Scientist: The target is a Hypervirulence associated protein TUDOR domain-containing protein from Pleosporaceae, possibly just one domain of it: MARPKTPVNAKAQSKYAKGDRVWVFYDVEWELGTVNGPGGSSESSGRYEVARDADKPNPLVFDTSNIRKK

The starting binder is a nanobody: QVQLQESGGGLVQAGGSLRLSCAASGRTSRINAMGWFRQAPGKEREFVAAINFITGRTYDADSVKGRFAISRDNAKNTVYLQMNSLKPEDTAVYYCAASLVFFVSPKEKYYDYWGQGTQVTVSS

Predicted starting complex, target first:
């Protein structure tokens, strides 16, 4: 199955801040969410905890390869 | 901090079967996925199989599809690799790995913890 496209005008970046609105790739498509903060012991790890709009009580940690600026 | 312990490796004749186990211990509540990689002498380590704990989705490398199956014991943080119809080219050290990151592809960079490996040798 072909990978879903990145949303139009979404851009990859290596650093995010708490409160940033982002796209994250969940399962088969990109979903909107809000960055809660780093997802590891260091921002250089390239990981962020993101609360997706579809499931806000259950944030997940994403690698920046699967995060795009909204 | 997660510790991974593989077991079940050994010597088997071609066409035979083995079942590998990997038990995770320590701070396991943040594990999002576990999987298996293997490395034969003189080759790069390659993906074999993985299971995403959040979605339940499994992933298999093309070279093992239909022969190997990954599964999870939901009551434990243990995954299994059932290896059937083994071939000499399956000979390798098999490594268990665990990821704290949510992913949809089994890229090696997503795995945070690694076991020490277990040897599987398939004789012709």
């Amino acid at each position: 199955m072909a990978r879903p496209k990145t949303p139009v005008n979404a851009k990859a970046q290596s650093k995010y801040a708490k409160g940033d609105r982002v796209w994250v790739f969940y399962d088969v498509e990109w979903e909107l969410g809000t960055v809660n903060g780093p997802g590891g012991s260091s921002e250089s790890s390239g990981r962020y905890e993101v609360a997706r709009d579809a499931d806000k009580p259950n944030p997940l940690v994403f690698d920046t390869s699967n995060i795009r600026k909204k | 901090q997660v510790q991974l312990q593989e077991s079940g490796g050994g010597l088997v004749q071609a066409g035979g079967s083995l079942r590998l186990s990997c038990a995770a211990s320590g701070r396991t509540s943040r594990i999002n996925a576990m999987g298996w990689f293997r490395q034969a002498p003189g080759k790069e380590r390659e993906f074999v199989a993985a299971i995403n704990f959040i979605t339940g989705r499994t992933y298999d490398a093309d070279s093992v599809k239909g022969r190997f199956a990954i599964s999870r014991d939901n009551a434990k943080n243990t995954v299994y690799l059932q290896m059937n119809s083994l071939k000499p080219e399956d000979t390798a050290v098999y490594y268990c790995a665990a990821s704290l990151v949510f992913f949809v592809s089994p890229k090696e960079k997503y795995y945070d913890y690694w076991g020490q490996g277990t040897q599987v040798t398939v004789s012709s």

What does the site look like?

Colleague: All structures and outcomes here are predictions, with no binding measurements behind them. Numbering runs sequentially along each chain, without an antibody scheme. The nanobody's CDR3 lies against the target's strand residues Phe25, Arg47 and Leu60 to Asp63, and reaches loop residues Tyr26, Asp27 and Ser65. CDR2 meets the target's Leu60 and Asp27. The starting design is our template until a candidate improves on it.

Scientist: The first candidate combines R57K in CDR2 with L100R and F102H in CDR3. What do the old residues touch?

Colleague: Arg57 forms a salt bridge with the target's Asp27, and Leu100 grazes its Val61. Phe102 rests against the target's Tyr26, Leu60 and Phe62, and shares a backbone hydrogen bond with Val61. The combination is strongly disfavored by the calculation. No reliable binding mode emerges, and no single edit can be blamed.

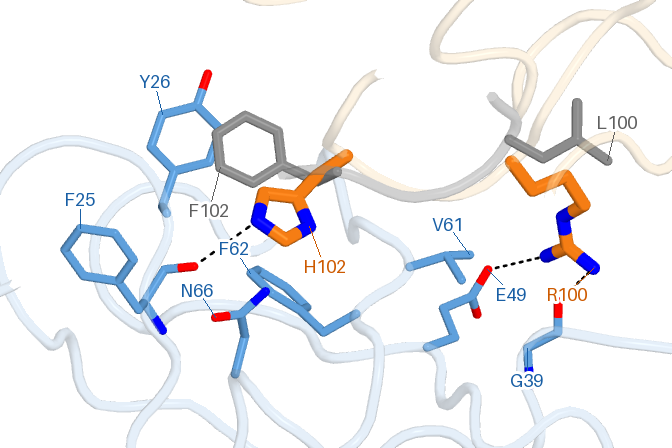
F102H and L100R near the target's Tyr26, Val61 and Phe62, with old side chains gray, new ones orange and target residues blue. Here and below, any dashes link polar atoms that lie close in one sampled model; only those that persist from model to model count as bonds in the text.

Scientist: What about I54N, where the CDR2 isoleucine packs against the target's Leu60?

Colleague: It is predicted to destabilize the complex greatly, leaving the nanobody's placement uncertain. In this template, the hydrophobic contact may be support the interface cannot spare.

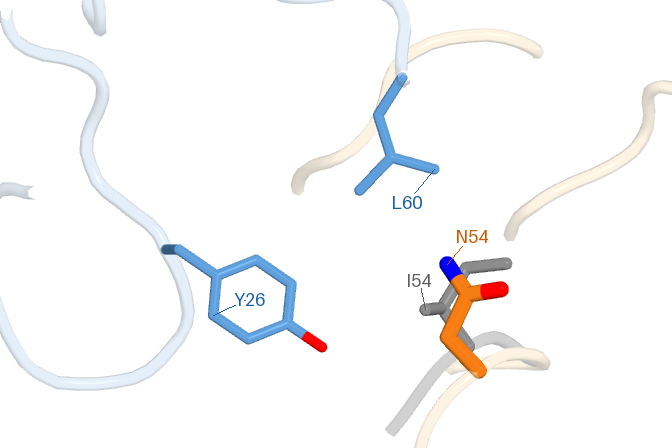
I54N laid onto the earlier design's pose, beside the target's Tyr26 and Leu60.

Scientist: And L100R alone, replacing the leucine that grazes the target's Val61?

Colleague: The calculation disfavors it. The arginine lands near the target's Arg47, and the binder's Val101 loses its packing on Val61. In this arrangement, the two positive charges probably repel.

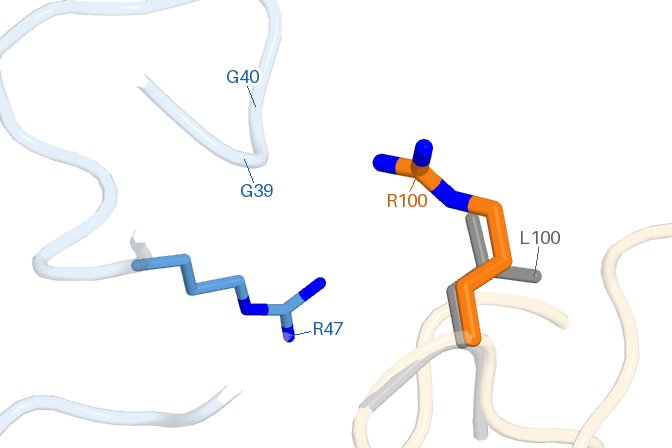
L100R with the target's Gly39, Gly40 and Arg47.

Scientist: Next come R57Q, S105N and D112S together.

Colleague: Arg57 pairs with the target's Asp27, and CDR3's Asp112 with its Arg47. Ser105, also in CDR3, has no steady partner. This candidate is heavily disfavored, with no dependable pose. Removing both salt bridges is a plausible cause, though the edits aren't separated.

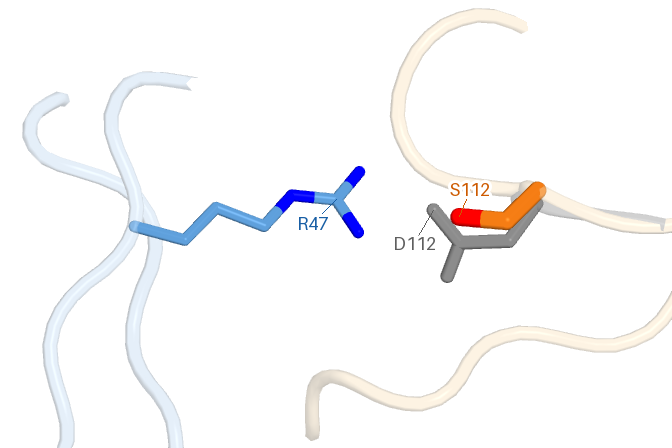
D112S laid onto the earlier design's pose, next to the target's Arg47.

Scientist: How does V101S fare? That CDR3 valine sits against the target's Arg47, Val61, Phe62 and Asp63.

Colleague: A large destabilization is predicted, and the nanobody finds no convincing position. Serine is smaller and polar, so it probably cannot replace the valine's nonpolar packing.

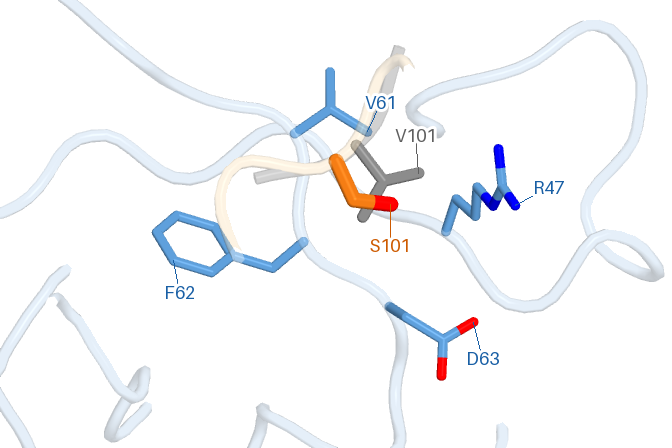
V101S laid onto the earlier design's pose, among the target's Arg47, Val61, Phe62 and Asp63.

Scientist: Now take F102H, V104T and K107R, all in CDR3.

Colleague: Phe102 lies against the target's Tyr26, Leu60 and Phe62, Val104 against its Phe25 and Asp27, and Lys107 makes no lasting contact. The calculation favors this set, so it becomes the template.

His102 keeps the ring packing and the backbone bond to Val61, and adds a hydrogen bond to the backbone of the target's Tyr26. Thr104 keeps the valine's partners and also touches Tyr26, while Arg107 stays free. The binder's Tyr110 gains a bond from its backbone to the target's Arg47. Adding polar groups while roughly preserving shape may be what helps, but the credit belongs to the group.

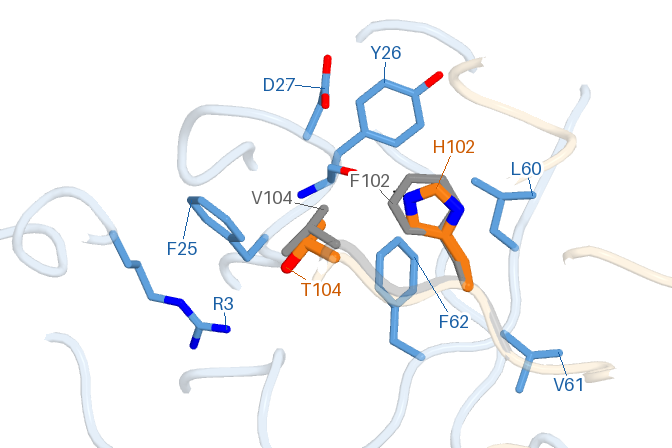
F102H and V104T with the target's Phe25, Tyr26, Asp27, Leu60, Val61 and Phe62.

Scientist: What does I54N do on this template, where Ile54 touches the target's Tyr26 as well as Leu60?

Colleague: Here it is predicted to stabilize the complex, and it is carried forward. Asn54 keeps both contacts, and its backbone hydrogen-bonds to Tyr26. The edited CDR3 may now hold that region firmly enough for a polar residue to settle in, which would explain the reversal.

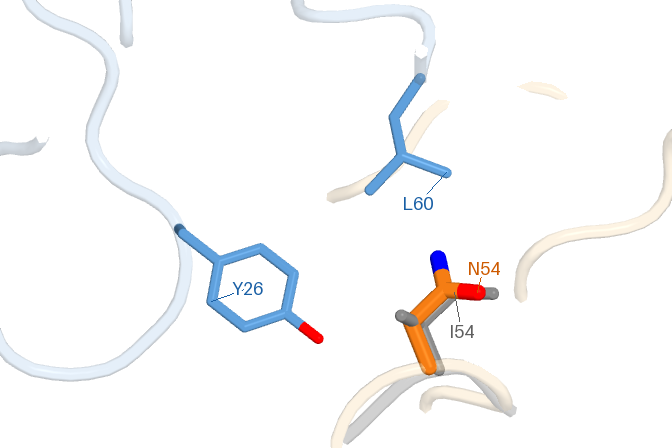
I54N beside the target's Tyr26 and Leu60.

Scientist: Consider R107P, Y110W and D112N, again in CDR3.

Colleague: Arg107 has no regular partner. Tyr110 packs on the target's Asp63 and hydrogen-bonds to its Ser65, while Asp112 pairs with its Arg47. Together the edits are strongly disfavored.

Trp110 still packs on Asp63 but loses the Ser65 bond, Asn112 only skims Arg47, and Pro107 makes no steady contact. The binder's Arg57 also stops packing on Asp27. Losing the hydroxyl and the negative charge probably matters, though proline could also strain the loop.

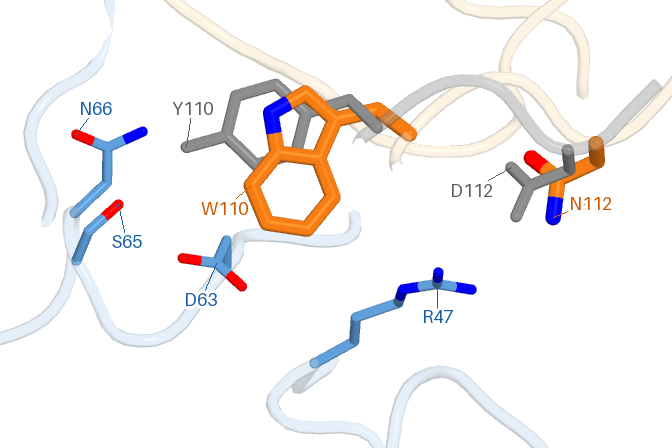
Y110W and D112N with the target's Arg47, Asp63, Ser65 and Asn66.

Scientist: What about H102W? The histidine bonds to the target's backbone at Tyr26 and Val61, and nestles against Tyr26, Leu60 and Phe62.

Colleague: Tryptophan is predicted to destabilize the complex severely, and no trustworthy pose remains. Its double ring is probably too bulky for that space.

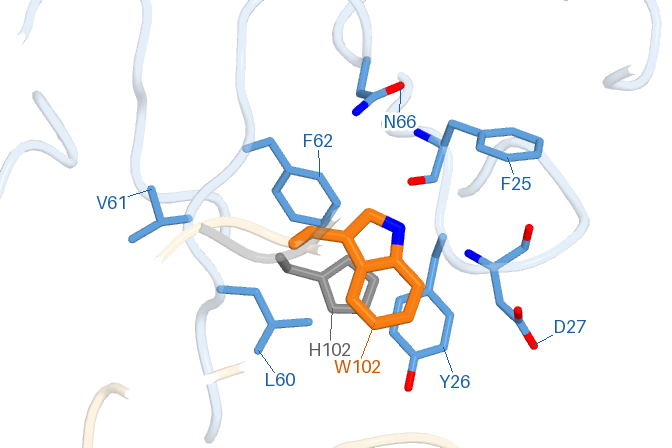
H102W with the target's Phe25, Tyr26, Leu60, Val61 and Phe62.

Scientist: And L100E, H102Y and Y110K together?

Colleague: Leu100 brushes the target's Arg47 and Val61, His102 has the contacts you just described, and Tyr110 engages the target's Asp63 and Ser65. The calculation disfavors this candidate by a wide margin.

Glu100 merely grazes Val61, without pairing with Arg47. Tyr102 keeps the packing and the Val61 bond, but bonds to the backbone of Asp27 instead of Tyr26. Lys110 gives up both partners and just brushes Arg47. In CDR2, Asn54 loses its hold on Tyr26 and Arg57 its packing on Asp27. The disruption seems to spread across both loops, with no edit singled out.

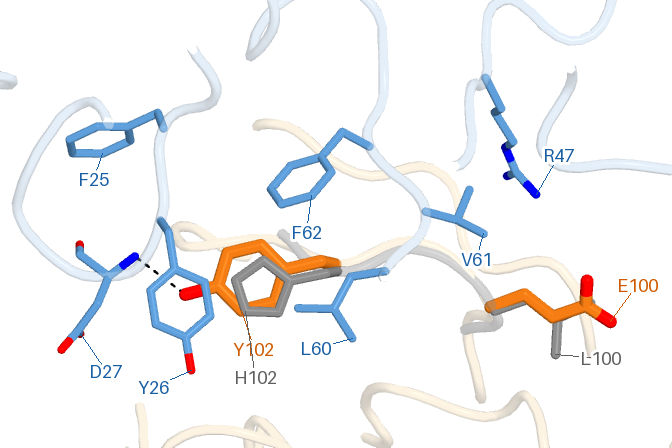
H102Y and L100E with the target's Tyr26, Asp27, Arg47, Leu60, Val61 and Phe62.

Scientist: In CDR2, Thr55 leans on the target's Tyr26 and Asp27. What happens with T55N?

Colleague: It is predicted to destabilize the complex. Asn55 hydrogen-bonds to Asp27, and the binder's Val101 picks up packing on the target's Val61, but the threonine's packing is gone. That snug fit may be worth more than a hydrogen bond that must compete with water.

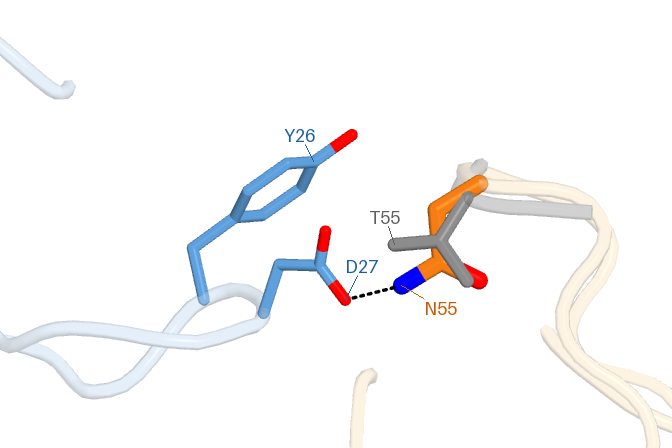
T55N beside the target's Tyr26 and Asp27.

Scientist: How does L100R do on the current template, where the leucine lightly touches the target's Arg47 and Val61?

Colleague: This time the calculation favors it, and it joins the template. Arg100 only skims those residues and the target's Gly39, Gly40 and Ser41. The clearer gains are elsewhere: the binder's Thr104 hydrogen-bonds to the target's Asn66, and Tyr110 to its Asp63. The arginine's own contacts don't explain the result. Perhaps CDR3 now sits so that the earlier repulsion is eased.

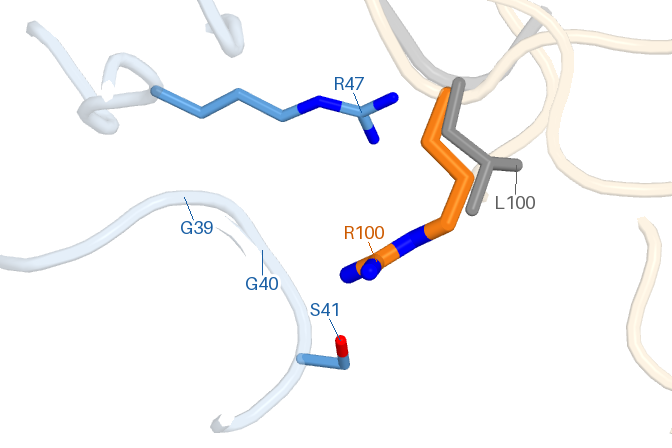
L100R with the target's Gly39, Gly40, Ser41 and Arg47.

Scientist: What about R57K alone? Arg57 both packs on the target's Asp27 and forms a salt bridge with it.

Colleague: The prediction is essentially unchanged, so the template keeps arginine. Lysine makes both contacts too, suggesting that either long, positive side chain serves here.

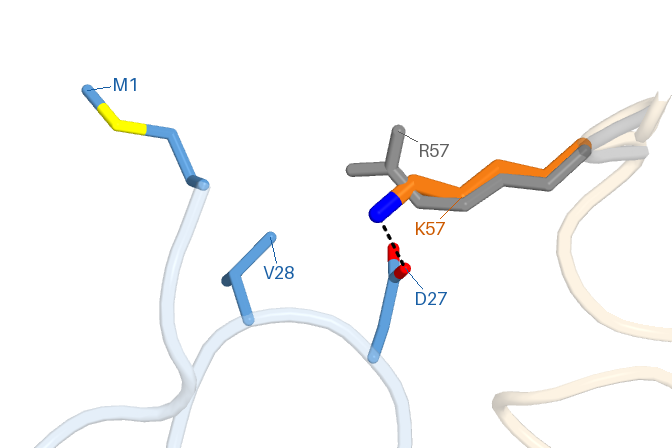
R57K near the target's Met1, Asp27 and Val28.

Scientist: And S105E, at the CDR3 serine with no steady target contact?

Colleague: It is about neutral in the calculation and isn't kept. Glutamate finds no partner either, so its charge probably just faces solvent.

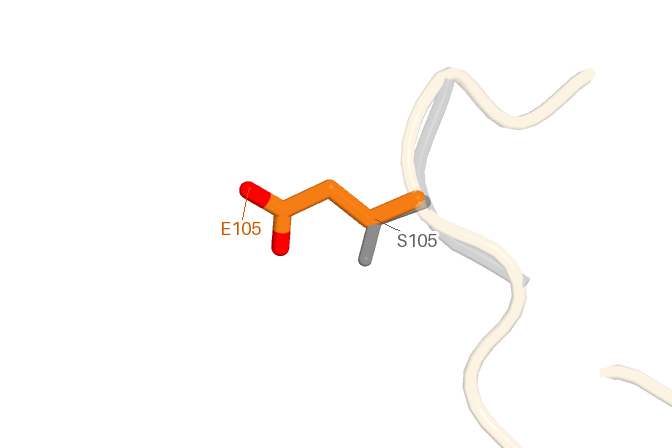
S105E, with no target residue close enough to be drawn.

Scientist: Take R100K, V101S and Y110S in CDR3.

Colleague: Arg100 skims the target's Gly39 to Ser41, Arg47 and Val61, and Val101 packs on Arg47. Tyr110 rests on the target's Asp63 and hydrogen-bonds to Asp63, Ser65 and, through its backbone, Arg47. The set is predicted to be highly destabilizing, with no credible binding mode. The two serines probably strip away too much contact. That fits the earlier V101S result, although the edits' shares are unknown.

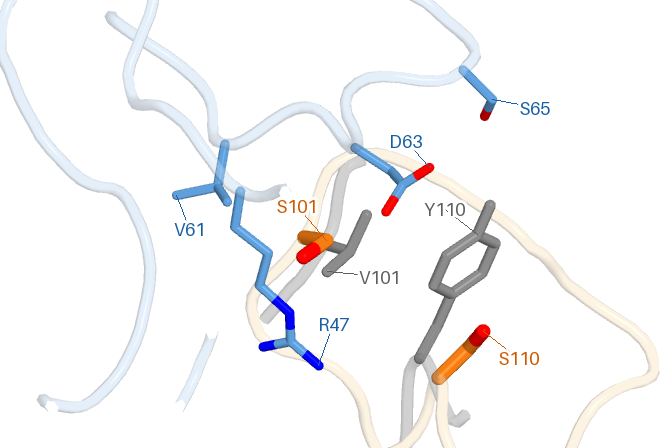
Y110S and V101S laid onto the earlier design's pose, with the target's Arg47, Val61, Asp63 and Ser65.

Scientist: What of N54Y? Asn54 packs on the target's Tyr26 and Leu60, with its backbone bonded to Tyr26.

Colleague: Tyrosine is sharply disfavored by the calculation. It keeps only the Leu60 contact. The binder's Lys109 gains a salt bridge with the target's Asp63, but the bonds from Thr104 to Asn66 and Tyr110 to Asp63 disappear. The large ring may shift the nanobody enough to disturb CDR3.

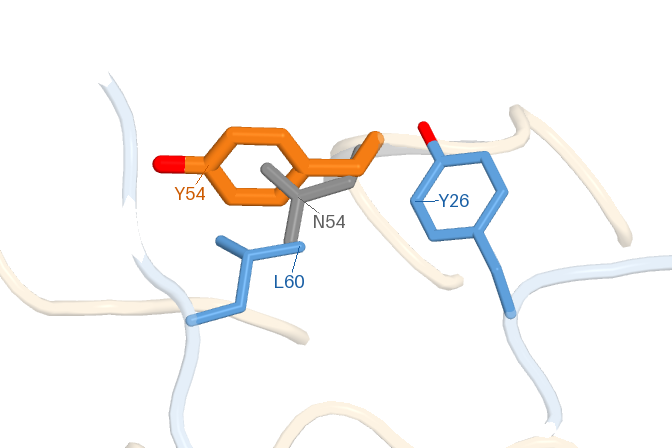
N54Y beside the target's Tyr26 and Leu60.

Scientist: Which design comes out best overall?

Colleague: The template carrying I54N, L100R, F102H, V104T and K107R. The calculation strongly favors it over the start and models its interface with confidence.

Its sequence is: QVQLQESGGGLVQAGGSLRLSCAASGRTSRINAMGWFRQAPGKEREFVAAINFNTGRTYDADSVKGRFAISRDNAKNTVYLQMNSLKPEDTAVYYCAASRVHFTSPREKYYDYWGQGTQVTVSS

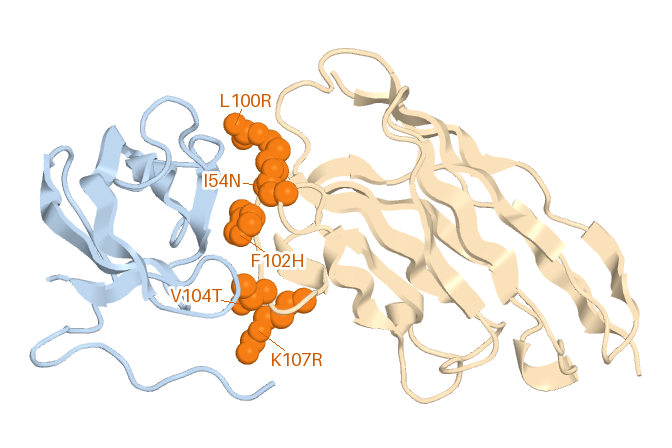
The whole final complex, with the target pale blue, the binder pale orange and side chains that differ from the start as orange spheres.

Scientist: So what does this target want from a binder?

Colleague: Around the target's Tyr26, Leu60 and Phe62, the predictions favor a compact ring at binder position 102 that can also hydrogen-bond, as histidine does. They favor threonine at 55, and the best design has another at 104, touching the target's Phe25 and Asn66. The target's Asp27 suits a positive residue at 57. Its Arg47 is met by nonpolar Val101, negative Asp112 and the backbone of Lys109 and Tyr110, while the side chain of Tyr110 engages the target's Asp63 and Ser65.

Asparagine at 54 and arginine at 100 are favored only after other edits are in place, so both need judging in context. The predictions argue against tryptophan at 102, tyrosine at 54, asparagine at 55, serine at 101, and combinations that give up Tyr110 or the salt bridges.